Substitutions in a helical minibinder directed at MobC

A tryptophan, with a phenylalanine beside it, marked the largely helical site addressed on MobC, a bacterial plasmid mobilization relaxosome protein. The binder was a 94-residue miniprotein. All structures and changes in binding described here came from computation, and none was measured.

Target sequence: MKIKPSALRNSRRKPDNPEENLTERITFRLTSAEKNQLSMKAKERGIKLSLLCRLIVMRRRIPDRSPQTLQWFRDLVGMKNNLNQIAHYLNTTKEPDQWAIEAIRFIASEIDKAKNTLTYSSHE

Starting binder sequence: MKILKERKKFLKKKKEYLEIAKNFLKSDVSDDEAIRYYYKVYKFVRKSAASVKKILKNSDLSTEELIEIVDYLIDILDLAAEMGKILDKFLKKN

This is the structural model for those sequences.
């Protein structure tokens, strides 16, 4: 069972009330440099440019759905199974060998390395 | 034992964090407020894991203490997973 990636607004939701859907648009102009900067930020986070712009305008945190971040969450979910196996090993053998200690330490280190994936852009 | 005391404190905080997060599903909390709260809890998860790393580094640990540490790490992962599920449900409502 994998940990869900960082929270992202579910743009695929089908509202029962049309006012709950994203039905409205605005248009504004940017320089090429401004558009490139926004496009790069959206690409880094793994989200659409339109979503990034809306999150910035609404002063909301910008999620990180990059493949590396999503993989990290999946890896954390899998570690629970590894921890259960280590617990079983320790209960069976009754001896704390170096392999078990190092495996536990590795898992703790991987949890500690978790990224803070919903960081506002430089506009914050 | 030091790990037992730390785990007990963690479990109390875990209960508090999850209770508040579940209330988001019944309330008018903005997406931004929910996401900020998620990252507060996520930071707590990382700090708890870092503390476990410190305990493991230079402690002379019995088999019983190691099993307690394993159970503690499972609690930490459960908090992260449960928070992720709650936030995902919250954002799907919108």
């Amino acid at each position: 069972m994998k940990i869900k990636p960082s929270a992202l607004r579910n743009s695929r939701r089908k509202p029962d009330n049309p006012e709950e859907n994203l039905t409205e648009r605005i248009t504004f102009r940017l320089t090429s440099a401004e558009k490139n900067q926004l496009s790069m930020k959206a690409k880094e986070r793994g989200i659409k440019l339109s979503l990034l712009c809306r999150l910035i305008v609404m002063r909301r945190r910008i999620p990180d759905r990059s493949p590396q971040t999503l993989q990290w969450f999946r890896d954390l979910v899998g570690m629970k199974n590894n921890l259960n196996q280590i617990a079983h090993y320790l209960n069976t053998t009754k001896e704390p060998d170096q392999w078990a200690i190092e495996a536990i330490r590795f898992i703790a280190s991987e949890i500690d390395k978790a990224k803070n994936t919903l960081t506002y852009s430089s506009h914050e | 034992m030091k790990i037992l005391k730390e785990r007990k404190k963690f479990l109390k905080k875990k209960k508090e964090y999850l209770e508040i997060a579940k209330n988001f599903l019944k309330s008018d909390v903005s997406d931004d407020e929910a996401i900020r709260y998620y990252y507060k809890v996520y930071k707590f998860v990382r700090k708890s894991a870092a503390s476990v790393k410190k305990i493991l580094k230079n402690s002379d640990l019995s088999t019983e203490e190691l099993i307690e540490i394993v159970d503690y790490l499972i609690d930490i992962l459960d908090l992260a997973a449960e928070m992720g599920k709650i936030l995902d449900k919250f954002l799907k409502k919108n």

The binder met MobC through its second and third helices. Each mutant was made from, and compared with, the best design so far, termed the reference. Below, MobC residues are labelled as the target's, and all others belong to the binder.

(1) Y39->H + K53->S. In helix 2, Y39 lay against target N116 and L118, while K53 packed on target A108, S109 and D112, forming a salt bridge with the aspartate. The bottom line was that predicted binding was unaffected. H39 only grazed target L118, and S53 scarcely reached target A108 and S109. The salt bridge thus appeared dispensable, perhaps because ion pairs near solvent gain little over hydration.

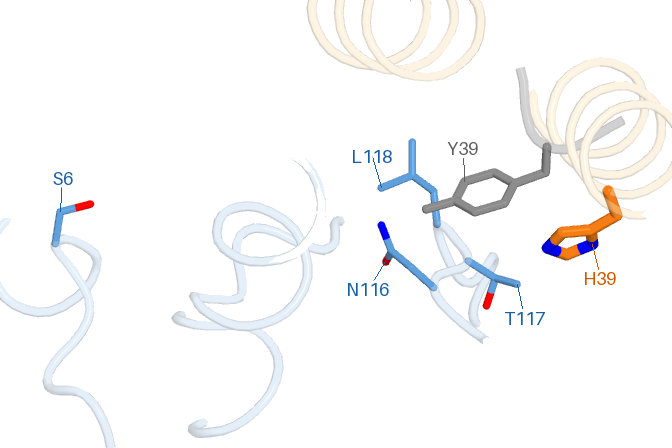
Y39->H beside target N116, T117 and L118, with the old side chain in gray, the new one in orange and target residues in blue. These views use one predicted model apiece and draw its polar contacts as dashes; only those that persist from model to model count as bonds in the text.

(2) Y42->M. This helix 2 tyrosine contacted target F73, A114, K115 and N116 and hydrogen-bonded to the backbone of target K115. Compared with the reference, the substitution produced tighter predicted binding. M42 packed on target F73 and L118, and the binder shifted. D31 gained a salt bridge with target R54 and Y38 a hydrogen bond to target R65, although R36 came near the like-charged target R61. A flexible, nonpolar side chain probably suited this hydrophobic patch and allowed the helix to resettle. The mutant became the reference.

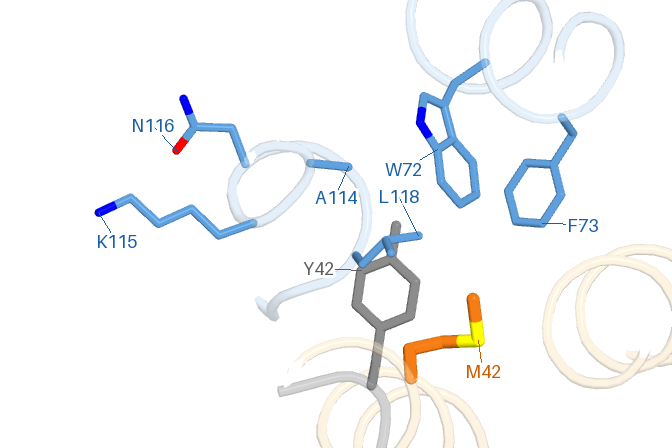
Y42->M among target W72, F73, A114, K115, N116 and L118.

(3) L56->R. Late in helix 2, L56 rested on target I104 and R105, with a backbone hydrogen bond to the latter. Benchmarked against the reference, the mutant ranked about equally for predicted binding. R56 made only marginal contact with target I101, but the backbones of K53 and I55 now bonded to target R105, possibly offsetting the lost packing. The reference was kept.

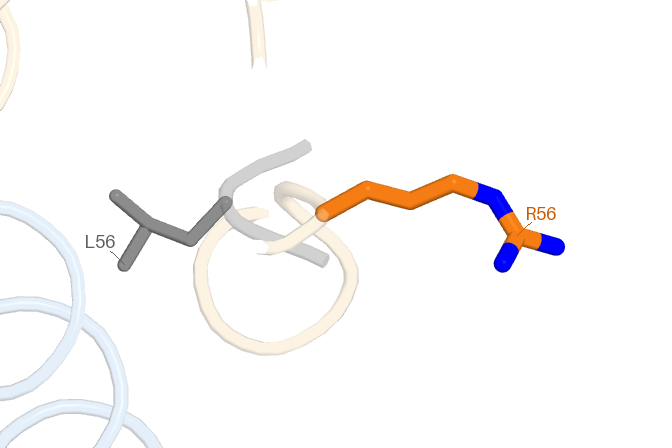
L56->R, with the old binder laid onto the new pose and no target residue near enough to be drawn.

(4) L25->F + D28->E. Neither L25, in helix 1, nor D28, in the following loop, had a persistent target contact. The substitutions left the design an equally good binder in the model. F25 still made no stable contact, whereas the longer E28 formed a salt bridge with target R13. That peripheral ion pair apparently added little, and the pair was not retained.

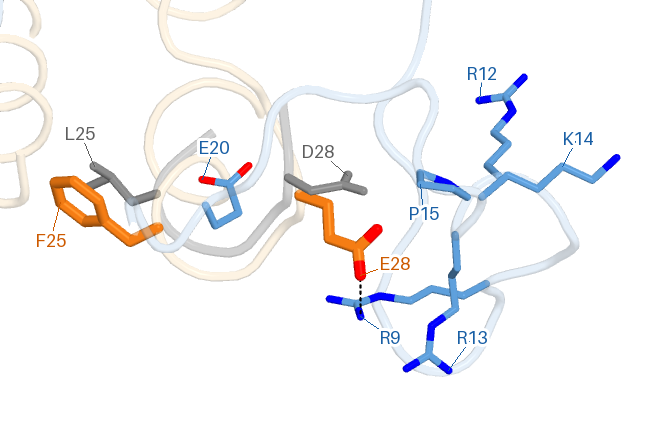
D28->E + L25->F, shown with target R9, R12, R13 and K14.

(5) A81->K + K93->L. In helix 3, A81 lightly brushed target F73 and L76, and K93 had no lasting partner. On this prediction, the substitutions made no appreciable difference to binding. K81 kept the same faint contacts, and L93 skimmed target P15, P18 and N21. Elsewhere, Y38 lost its bond to target R65 and Y39 its packing on target P63. Both substituted positions seemed too marginal to matter much, and the reference stood.

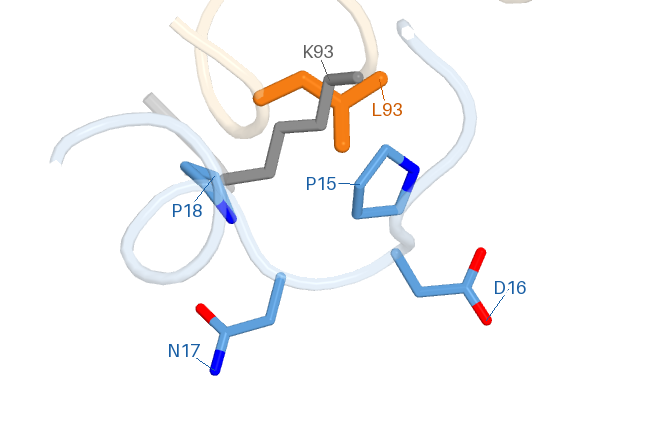
K93->L near target P15, D16, N17 and P18.

(6) T63->K + A80->L. Early in helix 3, T63 packed on target L90 and K94 and hydrogen-bonded to the backbone of the latter. Farther along, A80 touched target W72. Computed binding strength seemed level with the reference. The binder shifted, with K63 packing on target N91 and bonding to the backbone of target L90 and T93, and L80 meeting target F73. Each position apparently traded its contacts for comparable ones, and neither substitution was kept.

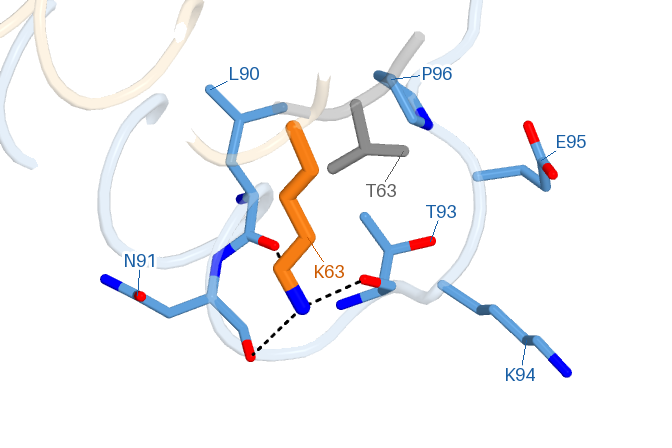
T63->K beside target L90, N91, T93 and K94.

(7) L56->T. The leucine again started against target I104 and R105. Overall, no change in binding was predicted. T56 kept the backbone hydrogen bond to target R105 and added a side-chain bond to it, while K53 lost packing on target A108 and D112. Since arginine had also been tolerated, position 56 did not seem to require a hydrophobic side chain. Leucine remained in the reference.

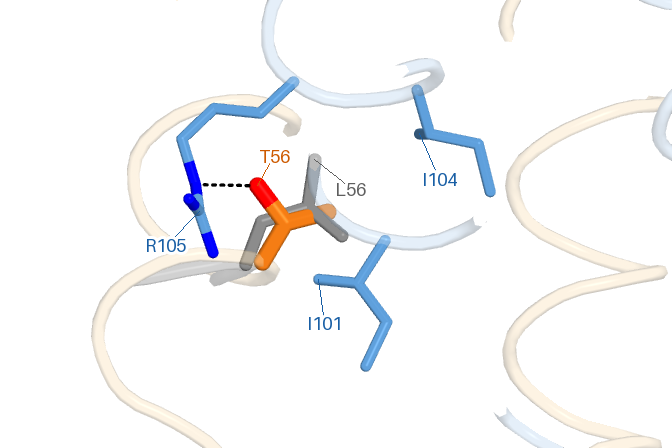
L56->T with target I101, I104 and R105.

(8) K53->R. The lysine lay along target A108, S109 and D112 and was ion-paired with the aspartate. Relative to the reference, arginine produced equivalent modelled binding. R53 preserved the salt bridge and the packing on target A108 and S109. Together with mutant 1, this suggested that the position accepted a positive charge without depending on one. Lysine was retained.

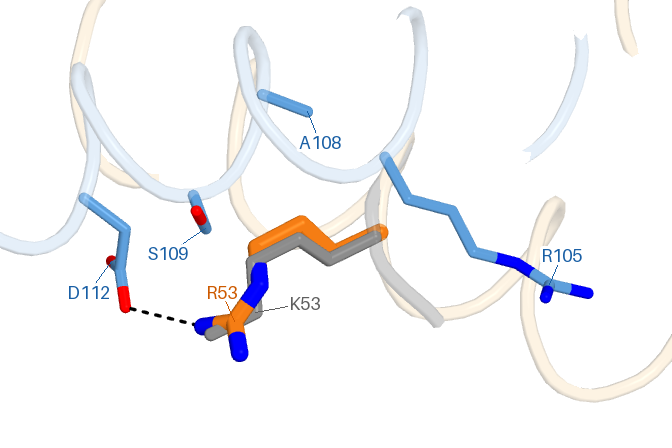
K53->R facing target R105, A108, S109 and D112.

(9) S30->D. In the loop before helix 2, S30 made only glancing contact with target R60. The mutant ranked alongside the reference for predicted binding. D30 was similarly remote and formed no salt bridge. A complementary charge presumably needed closer engagement to help, and it was not adopted.

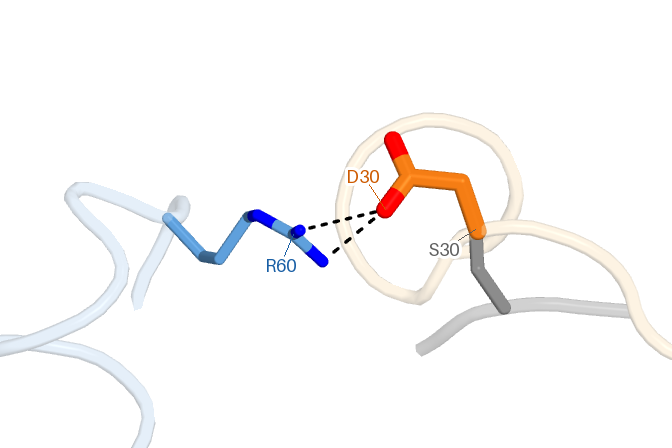
S30->D near target R60.

(10) V70->I + K93->S. In helix 3, V70 sat against target L83, A87 and I104, while K93 had no regular contact. The pair left the binder about as strong as before in the prediction. The extra carbon of I70 reached target I86, and S93 just brushed target R13. L66 gained packing on target L90, but I67 lost target N91 and K53 no longer packed on target D112. The hydrophobic surface evidently had room for isoleucine, though gains and losses may have cancelled. The reference was unchanged.

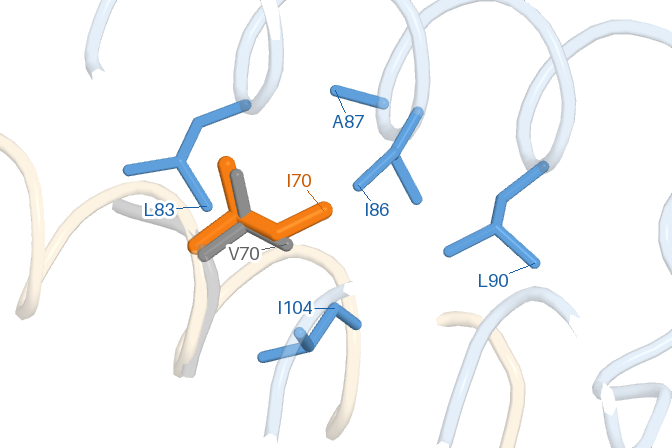
V70->I among target L83, I86, A87, L90 and I104.

(11) Y39->V + V70->I. In the current reference, Y39 packed on target P63, L118, T119 and Y120 and hydrogen-bonded to the backbone of target D64. V70 contacted target L83, A87 and I104. By this prediction, binding was essentially no different. V39 had no persistent partner, and I70 again extended to target I86. Either the tyrosine contributed less than its contacts implied or added packing elsewhere compensated. The pair was set aside.

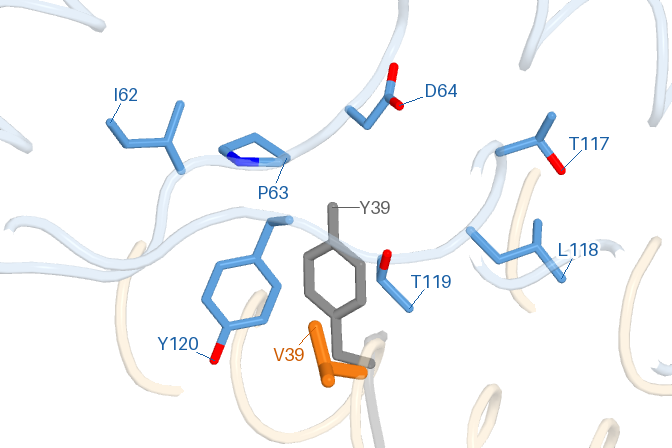
Y39->V with target P63, D64, L118, T119 and Y120.

(12) D32->E. At the start of helix 2, D32 packed on target R60 and formed a salt bridge with target R61. The expected binding strength of the mutant was level with the reference. E32 stayed against target R60 but lost the salt bridge, suggesting that this ion pair also contributed little. Aspartate was kept.

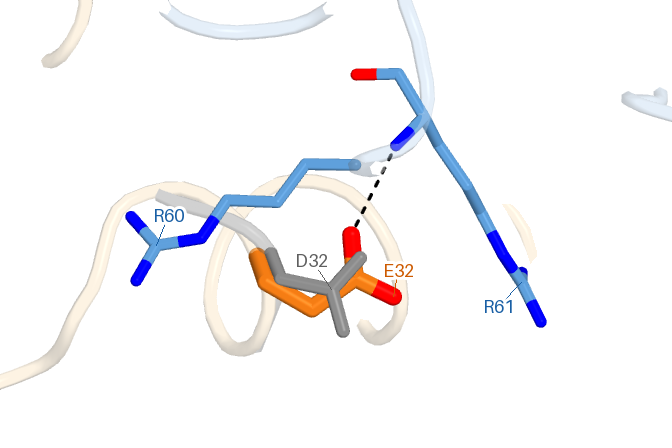
D32->E beside target R60 and R61.

(13) D32->W + L66->M. D32 had the same arginine partners, and L66, in helix 3, nestled against target P96, I101 and I104. The net result was unaffected binding in the model. W32 packed on target R60 without a salt bridge, and M66 retained only target I101. Position 32 again seemed permissive, but the contacts did not explain why reduced packing at 66 cost nothing. Neither substitution was carried forward.

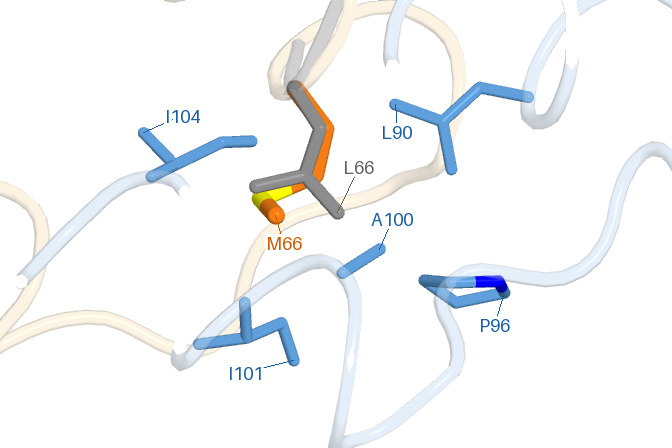
L66->M with target L90, P96, I101 and I104.

(14) A49->V + I67->L. A49, in helix 2, touched target I111, and I67, in helix 3, lay on target L90 and N91. Compared with the reference, the pair gave equivalent predicted binding. V49 still packed on target I111. L67 added target A87, which V70 lost, and M42 exchanged target F73 for target W72. These conservative substitutions seemed mainly to redistribute hydrophobic contact, and the reference was retained.

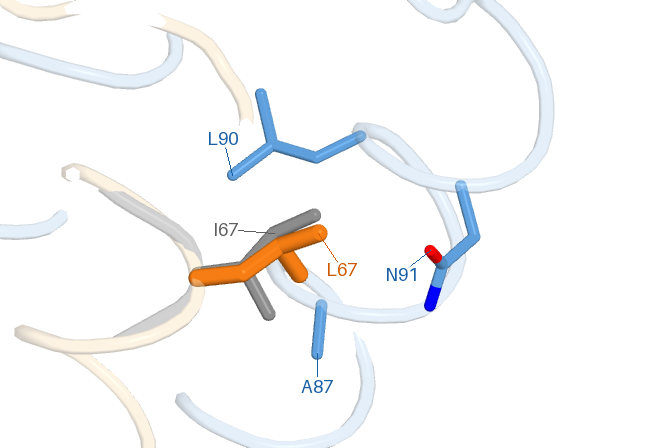
I67->L against target A87, L90 and N91.

(15) V70->I + D88->E. V70 packed on target L83, A87 and I104, and D88, late in helix 3, formed a salt bridge with target R65. Benchmarked against the reference, the mutant ranked higher for predicted binding. I70 added target I86, while E88 hydrogen-bonded to target Y120 in place of the salt bridge. The binder shifted, bringing I35 onto target Y120 and Y38 onto target T117, with a bond from Y38 to the backbone of target L118. D31 lost its ion pair with target R54. Closer engagement of the target's C-terminal loop plausibly explained the gain. Isoleucine had brought no gain in mutants 10 and 11, but E88 was not tested alone, so neither substitution could be credited separately. Both entered the reference.

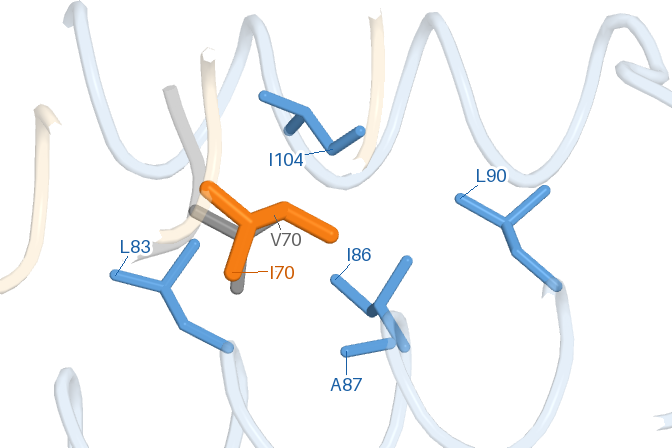
V70->I beside target L83, I86, A87 and I104.

(16) L77->E + E88->F. In the middle of helix 3, L77 packed on target M79, K80 and I111, while E88 held its hydrogen bond to target Y120. The substitutions left the design a far weaker binder in the prediction. The binder moved, and E77 lay among target L76, M79, K80 and I111, bonding to the backbone of target K80. F88 packed on target L70 and F73, and I35 and Y38 lost their newly gained loop contacts. Placing a carboxylate in hydrophobic surroundings was probably costly, as was loosening the hold on the loop, but the two effects could not be separated. The mutant was discarded.

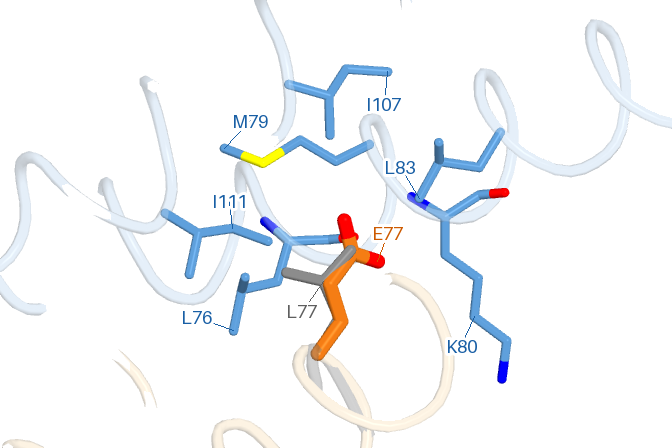
L77->E among target L76, M79, K80 and I111, with the old binder laid onto the new pose.

The best design overall was mutant 15, which carried Y42->M + V70->I + D88->E. Its predicted binding was far better than that of the starting binder, and its interface was modelled with confidence.

Final binder sequence: MKILKERKKFLKKKKEYLEIAKNFLKSDVSDDEAIRYYYKVMKFVRKSAASVKKILKNSDLSTEELIEIIDYLIDILDLAAEMGKILEKFLKKN

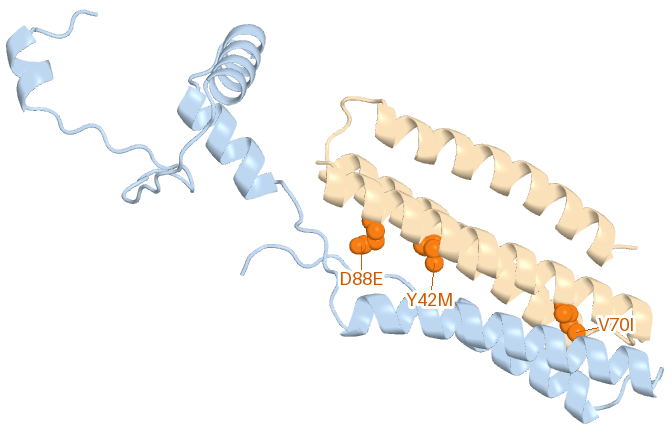
The final complex, with MobC in pale blue, the binder in pale orange and side chains that differ from the start as orange spheres.

The predictions favored a binder that covered the target's hydrophobic helical surface and also held its C-terminal loop. Aliphatic side chains at 66, 67, 70, 73, 74 and 77 covered target M79, L83, I86, A87, L90, I101, I104 and I111, with a small nonpolar residue at 49 alongside. At the loop, I35, Y38, Y39, M42, R46, L87, E88 and L91 engaged the stretch around target T117, L118 and Y120 through packing and hydrogen bonds. Several of these positions were never varied, and their roles rested on modelled contacts alone. The clearest preference was for methionine over tyrosine at 42, followed by the combination of isoleucine at 70 with glutamate at 88.

Acidic residues at 31, 32 and 78 complemented target R60, R61 and K80, and K53 complemented target D112. However, the salt bridges at 32 and 53 appeared dispensable, and extra acidic contacts or charges at the periphery brought no predicted gain. Positions 39, 56 and 63 also tolerated quite different side chains in earlier references. The combination most clearly to avoid was a charge at 77, within the hydrophobic surface, together with an aromatic ring in place of the hydrogen-bonding glutamate at 88.